User: The target is the Lipoprotein LpqB beta-propeller domain-containing protein from Chloroflexota: MWMANADGSDPRLLFTSERAMFALTWSPDGSKIAFIDDGLMVVEADGSHPRTLSRNFAVGYLFRPVWSPDSRTITFVAFDGPNPLIDKSLPAEDRDTDAFKGTSIHLVDVLTGAERPLIAGGTTGTIDPAWSPDGSQLVFASTRSGTSEVWAVNADGTNLHQITTMGQLVRFPSWQRPQPPAKP

The starting design is a 72-residue minibinder: MVDYILRAKIFVGIKDGKILDVELEFNPNNKKIKPKVKSKYFDEDEKTFEKLKNATTLEELRELLKELKKKK

Predicted structure:
């Protein structure tokens, strides 16, 4: 892992690993970098104190970890249910049906490593988490209604509700703050 | 609490293995939308694109996208 100034000057080696590193993501406060290798990893901005936050399987080339706005929590996609891409003991027909099957969104506290699912896991796909700017809510894409739709939930897992009913593949929900009113 | 506008992407498989991308801004409280249609693969007729661009509700957009999947 290398860092440089925005103009490409002062390149420096931050951190090396014997494993491939994926999905590098800065914390909003700039103090830490999260990434995927054999698990969810975090390292200080200067490359020091690398540590494992979670060993639940997160496929970093498909799903990157997402920081909460206060830099205290990371959300990531885990495989809590059966997934044909990961579990080769499943029937071949299950391996070909839904690449996101059995996914769930987990939260992990960056300081303590305490980890929990955002909502109860299942056999459907639950991916693409995005925090509200104030950190109180998340939106995500899920197949839990039968098609991939946008859902919303409070950060504590309460008030889960469906937002869209498109009947199409819906992904990558995100938040936009309203613009302030124009001056008179 | 500040009202937020949401964004999402909709991917629709259409004729000949092509994928239509629709970027969507919407208000989750009143379900009003602002679609932006992007086509990496041209072959949609102009009337269809105008209907998609002018959709004002999630339900209207849903029905238009269903009709696109039915076309040969």
């Amino acid at each position: 892992m290398w860092m440089a100034n925005a103009d490409g000057s002062d390149p420096r080696l931050l951190f090396t690993s014997e494993r491939a590193m994926f999905a590098l993501t800065w914390s909003p406060d700039g103090s830490k970098i999260a990434f995927i290798d054999d698990g969810l990893m975090v390292v200080e901005a200067d490359g020091s104190h690398p540590r494992t936050l979670s060993r639940n399987f997160a496929v970093g080339y498909l799903f990157r970890p997402v920081w909460s706005p206060d830099s205290r929590t990371i959300t990531f996609v885990a495989f809590d249910g059966p997934n044909p891409l990961i579990d080769k003991s499943l029937p071949a027909e299950d391996r070909d049906t839904d690449a996101f099957k059995g996914t769930s969104i987990h939260l992990v506290d960056v300081l303590t490593g305490a980890e929990r699912p955002l909502i109860a896991g299942g056999t459907t796909g639950t991916i693409d988490p995005a925090w509200s700017p104030d950190g109180s809510q998340l939106v995500f894409a899920s197949t839990r209604s039968g098609t991939s739709e946008v859902w919303a939930v409070n950060a504590d897992g309460t008030n889960l509700h469906q937002i869209t009913t498109m009947g199409q593949l819906v992904r990558f929900p995100s938040w936009q703050r309203p613009q302030p009113p124009a001056k008179p | 609490m500040v009202d937020y506008i949401l964004r999402a992407k909709i991917f629709v498989g259409i004729k000949d293995g092509k994928i239509l991308d629709v970027e969507l801004e919407f208000n989750p409280n009143n379900k009003k939308i602002k679609p932006k249609v992007k086509s990496k693969y041209f072959d949609e007729d102009e009337k269809t694109f105008e209907k998609l661009k002018n959709a004002t509700t999630l339900e209207e957009l849903r029905e238009l996208l269903k009709e696109l999947k039915k076309k040969k």

How does it sit on the target?

Expert: All structures and outcomes here are predicted, and none comes from a measurement. The binder's first strand runs alongside the target's chain, with Ile5, Arg7, Lys9 and Phe11 making backbone hydrogen bonds to target Gln176, Ser174, Arg171 and Leu169, respectively. Binder Leu6 rests against target Val139 and Trp175, and binder Ile10 against target Met166, Gln168 and Val170. The binder's second helix gathers Leu58, Leu61 and Arg62 around target Met166.

User: Label K9R as a gain, a loss or neutral for binding.

Expert: A predicted gain. Like the lysine, binder Arg9 pairs its backbone with target Arg171 and lies against target Phe172. Arginine's flat guanidinium group may suit an aromatic neighbour, but the unchanged contacts do not establish a cause. K9R is carried into the running best.

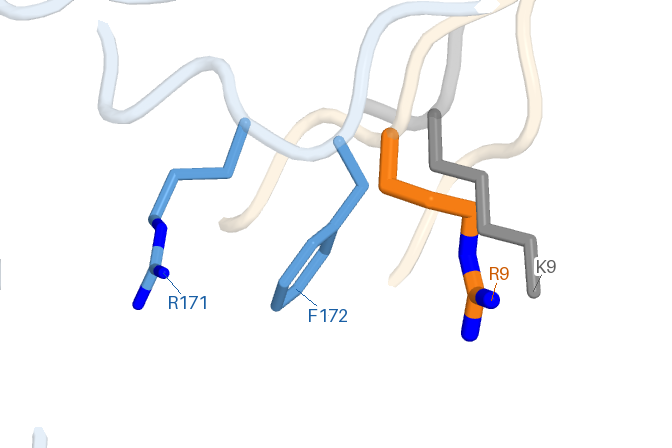
K9R beside target Arg171 and Phe172, with the old side chain gray, the new one orange and target residues blue. Here and below, any dashes link polar atoms that lie close in one sampled model; the description keeps to bonds found in a majority of the models.

User: Does D45Y tend to improve or spoil binding?

Expert: It is predicted to spoil it, so Asp45 stays. Neither side chain at this binder loop position makes lasting contact with the target. Elsewhere, binder Arg9 loses target Phe172, while binder Phe26 picks up target Thr164 relative to the running best. How the loop mutation would cause these shifts is unclear.

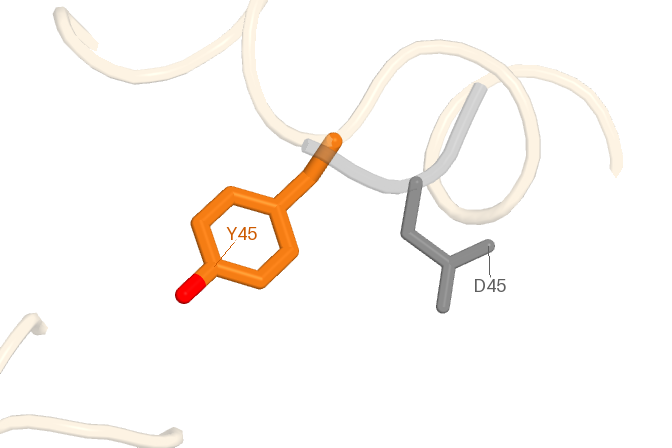
D45Y, with no target residue near enough to be drawn.

User: If we make A8L/R9E/E25G, do we lose affinity?

Expert: Yes, predicted affinity falls sharply, and the variant is dropped. It cannot be placed reliably on the target, leaving only the old contacts to reason from. Binder Ala8 grazes a patch including target Val150 and Val170, and binder Glu25 grazes target Gln176. R9E reverses the charge beside target Phe172, while a flexible glycine could loosen the binder's second strand. This step cannot separate those possibilities.

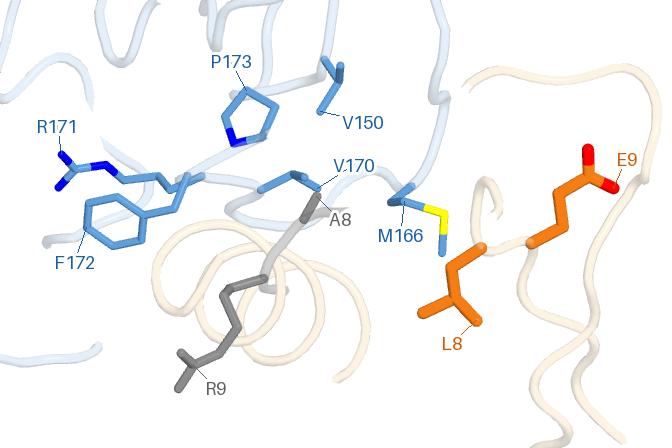
R9E and A8L overlaid on the earlier pose, near target Val150, Val170, Arg171 and Phe172.

User: Is V12H a gain, a loss or neutral?

Expert: A predicted loss, so Val12 is kept. This first-strand valine leans on target Gln168, whereas histidine hydrogen-bonds to it. Binder Val2 and Phe26 also gain contact with target Pro178 and Thr164. A new hydrogen bond need not help, since its partners give up bonds to water, and the larger ring may fit less comfortably here.

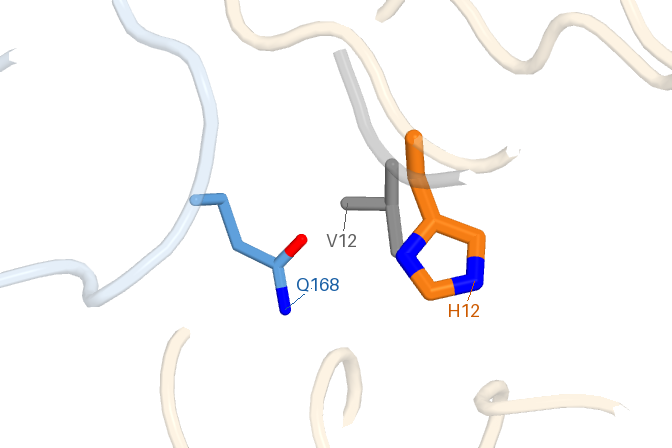
V12H next to target Gln168.

User: Would F11N tend to improve binding or spoil it?

Expert: It tends to spoil it in the prediction, and Phe11 remains. Binder Asn11 preserves the backbone hydrogen bond with target Leu169 but gives up the ring's packing against target Leu169 and Phe172. This suggests that covering those hydrophobic side chains adds something that strand pairing alone cannot supply.

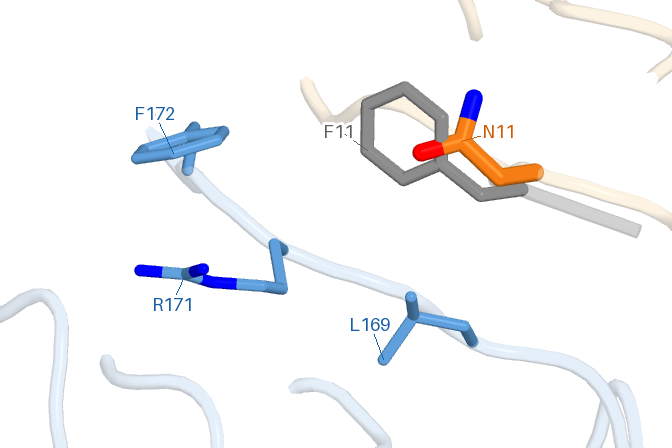
F11N with target Leu169, Arg171 and Phe172.

User: Do we lose affinity with V12P/K31G/K53E?

Expert: No, predicted affinity is about the same, and the running best is unchanged. Binder Pro12 meets target Gln168 as valine does. Positions 31 and 53, in the binder's third strand and first helix, have no persistent target contact on either side of this step. Binder Tyr4 gains target Pro178 and binder Arg62 hydrogen-bonds to target Thr165, while binder Ile10 loses target Gln168. These shifts may offset one another.

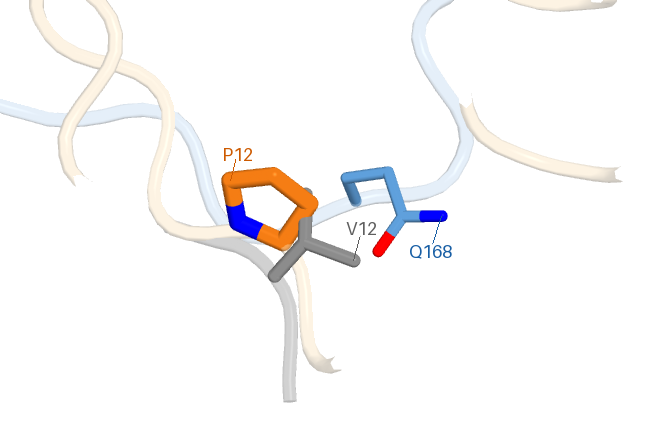
V12P beside target Gln168.

User: How would you label Y4I/E25L/F26A: gain, loss or neutral?

Expert: A large predicted loss, and none of it is kept. The variant has no dependable bound arrangement. In the running best, Tyr4 in a binder loop lies against target Trp175, and second-strand Phe26 against target Ile163, while Glu25 only brushes the target. Removing both aromatic rings plausibly costs hydrophobic packing, though no single mutation can be blamed.

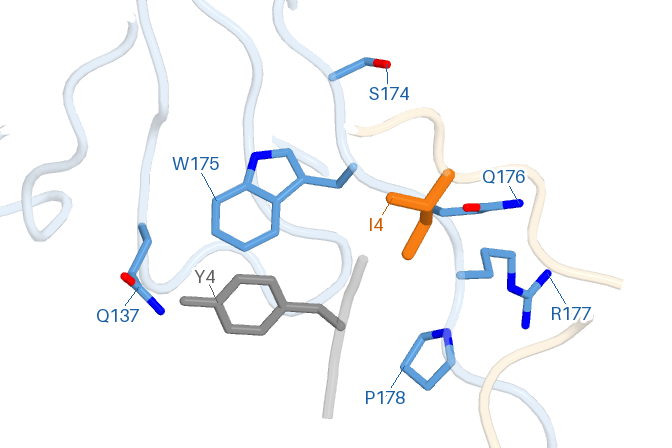
Y4I superimposed on the earlier pose, near target Trp175, Gln176, Arg177 and Pro178.

User: Does A8L/V12A/I19L tend to help or harm binding?

Expert: It seems to do neither in the prediction, so the running best stands. Binder Leu8 settles against target Val150 and Val170, which alanine hardly reaches. Binder Ala12 still meets target Gln168, and position 19 stays off the interface, but binder Arg9 loses target Phe172. Since leucine can fit at position 8, suspicion for the earlier A8L/R9E/E25G result shifts toward its companions.

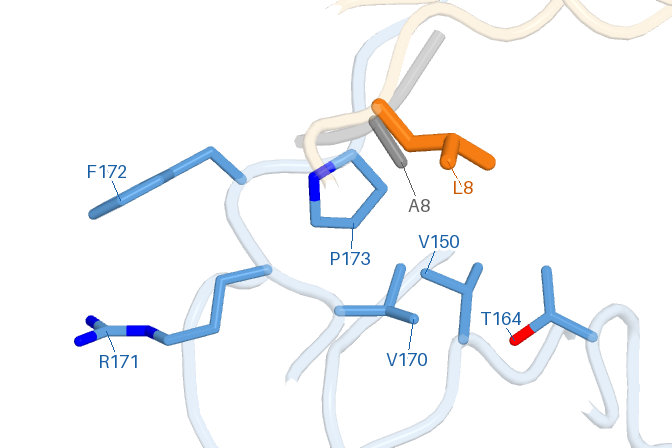
A8L among target Val150, Val170, Phe172 and Pro173.

User: If we make I10E, does affinity drop?

Expert: Yes, computed affinity drops steeply, and Ile10 is retained. The binder's isoleucine nestles among target Met166, Gln168 and Val170, and with glutamate no trustworthy placement emerges. The likely reason is the cost of taking a charged carboxylate out of water and putting it against a largely nonpolar patch.

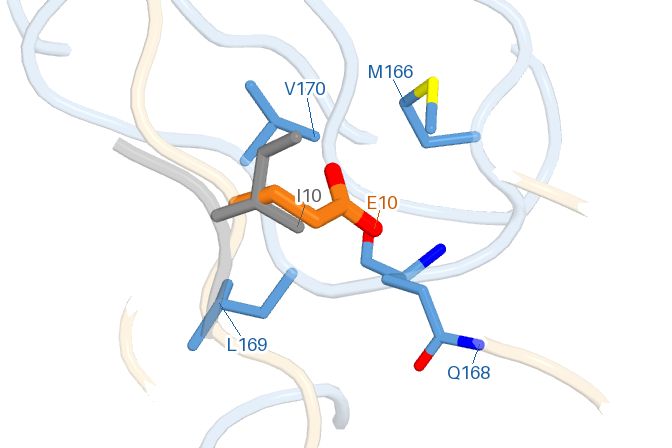
I10E laid over the earlier pose, with target Met166, Gln168, Leu169 and Val170.

User: Gain, loss or neutral for L6N/V12W/R62Q?

Expert: A large predicted loss, so the set is discarded. Where this variant would sit is uncertain. Beforehand, binder Leu6 contacts target Val139, Ile163 and Trp175, a hydrophobic cluster that polar asparagine should suit poorly. However, tryptophan also adds bulk near target Gln168, and glutamine shortens the binder side chain lying on target Met166, so each could contribute.

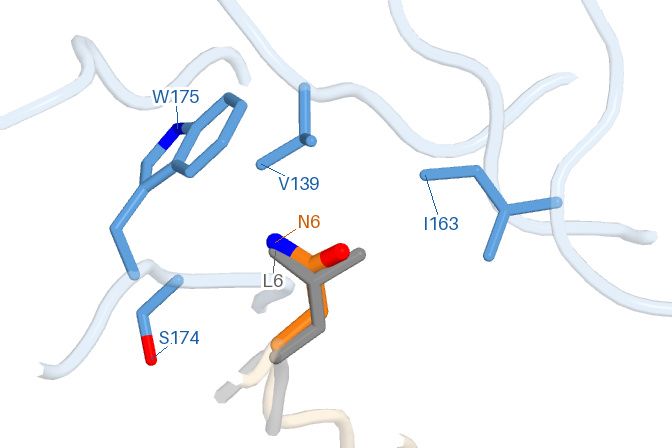
L6N with target Val139, Ile163, Ser174 and Trp175.

User: Is R7N/R62K/L65I likely to improve or spoil binding?

Expert: It is expected to spoil it and is not carried forward. Binder Asn7 keeps the backbone bond to target Ser174 and replaces packing against target Gln176 with a hydrogen bond. In the binder's second helix, Lys62 stays on target Met166 and adds a bond to the backbone of target Thr165, while Ile65 stays on target Gln168. Binder Tyr4 and Glu25 gain hydrogen bonds to target Asp134 and Gln176, but binder Arg9 and Val12 lose their packing. The added polar contacts may not repay that loss along the strand.

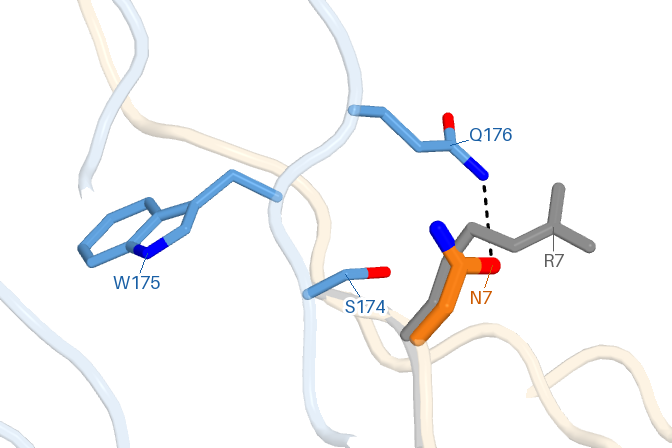
R7N alongside target Ser174, Trp175 and Gln176.

User: Would E25G/I33V/K66E cost us affinity?

Expert: Yes, modelled affinity falls a long way, and the running best stays. No convincing complex emerges, which the old contacts do little to explain: binder Glu25 and Lys66 only skim target Gln176 and Gln168, and binder Ile33 has no stable target partner. Both variants containing E25G fare very badly, hinting that glycine weakens the second strand, although that mutation is not isolated.

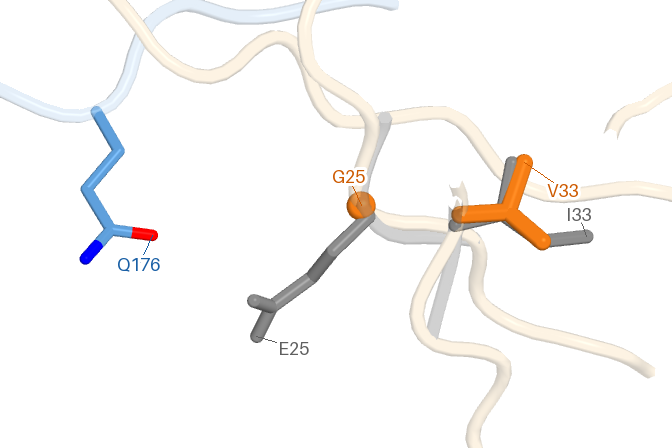
I33V and E25G, shown with target Gln176.

User: Label Y4H/I19F/E25L as gain, loss or neutral.

Expert: Neutral by prediction, and it is not adopted. Binder His4 keeps tyrosine's contact with target Trp175 and adds target Pro133. Binder Phe19 remains off the interface, and Leu25, like glutamate, scarcely reaches target Gln176. Binder Arg62 gains a hydrogen bond to target Thr165, while binder Arg7 slips off target Gln176. With E25L tolerated here, the lost rings become the likelier explanation for Y4I/E25L/F26A.

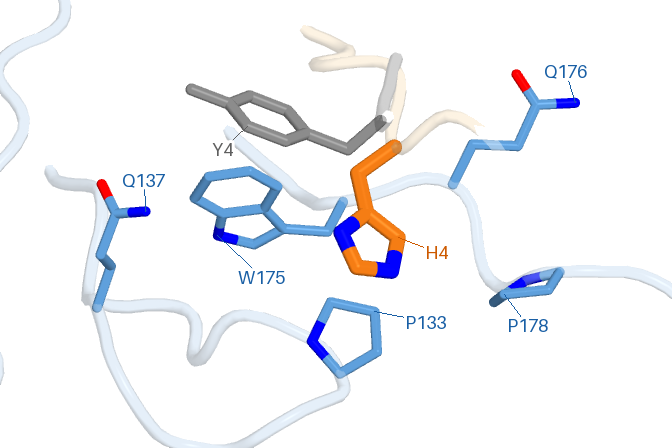
Y4H near target Pro133, Trp175 and Pro178.

User: Does D3V/L61V/K66N tend to improve or spoil binding?

Expert: It tends to spoil predicted binding, so it is set aside. Binder Val3 is as marginal against target Pro178 as aspartate, and binder Val61 still touches target Met166. Binder Asn66 turns a glancing contact with target Gln168 into a hydrogen bond, and binder Val2 and Tyr4 gain target Pro178. These contacts do not explain the decline. One possibility is that valine, shorter than leucine and less suited to helices, supports the second helix less well.

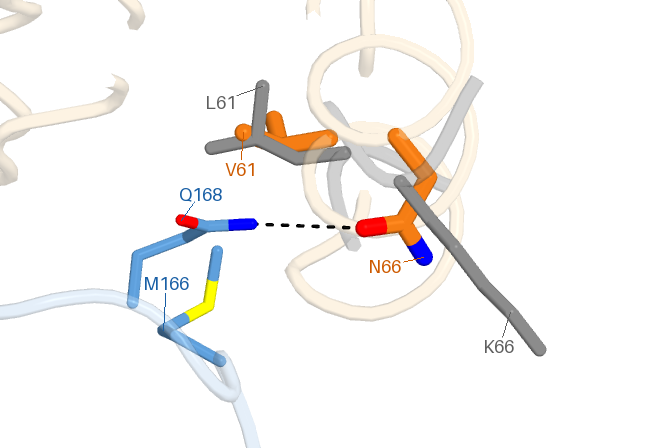
L61V and K66N with target Met166 and Gln168.

User: If we make D3G/I14L/P28L, do we lose affinity?

Expert: No, we gain predicted affinity, and this becomes the running best. In a binder loop, Pro28 has no lasting target contact, but Leu28 reaches target Ile163 and Trp175, extending the hydrophobic cluster around binder Leu6. Binder position 3 shifts from grazing target Pro178 to grazing Pro133 and Trp175, position 14 stays off the interface, and binder Arg7 loses its packing against target Gln176. Leu28 is the most visible explanation, but the gain belongs to the mutations together.

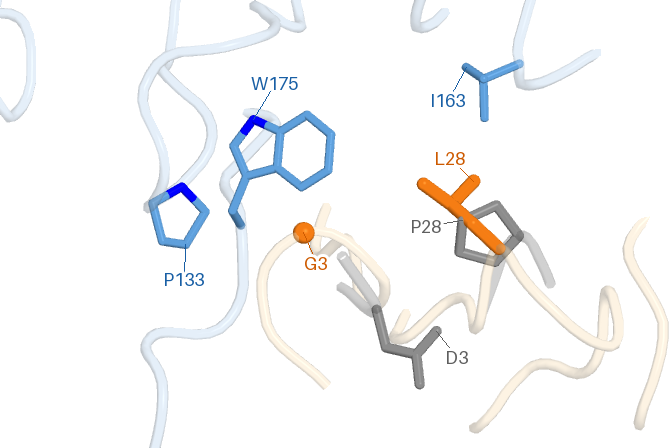
D3G and P28L with target Pro133, Ile163 and Trp175, the old binder overlaid on the new pose.

User: Which design is best overall?

Expert: The one carrying K9R/D3G/I14L/P28L: MVGYILRARIFVGLKDGKILDVELEFNLNNKKIKPKVKSKYFDEDEKTFEKLKNATTLEELRELLKELKKKK

It is predicted to be far better than the starting design, and its interface is modelled with confidence.

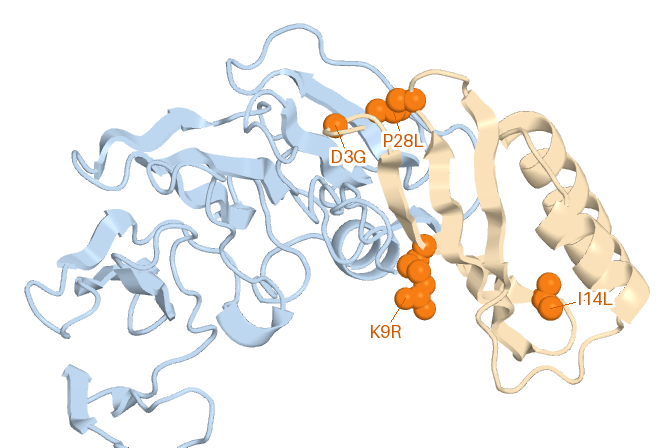
The whole final complex, with the target pale blue, the binder pale orange and side chains that differ from the start as orange spheres.

User: What does this target want from a binder?

Expert: The predictions favor a strand whose positions 5, 7, 9 and 11 pair with the target backbone between Leu169 and Gln176. Along it, they favor hydrophobic Ile10 against target Met166 and Val170, aromatic Phe11 over target Leu169 and Phe172, and arginine over lysine at position 9. Single mutations support those choices, and also valine over histidine at position 12, where compact side chains appear acceptable.

Combined mutations point more tentatively to binder leucines at 6 and 28 against target Ile163 and Trp175, aromatic rings at binder positions 4 and 26, and a helix holding binder Leu61 against target Met166. The predictions discourage putting polar or charged side chains on these hydrophobic patches, bulk at binder position 12 and probably glycine at 25. Extra hydrogen bonds are no guarantee of improvement, since several variants gain them and still fare worse.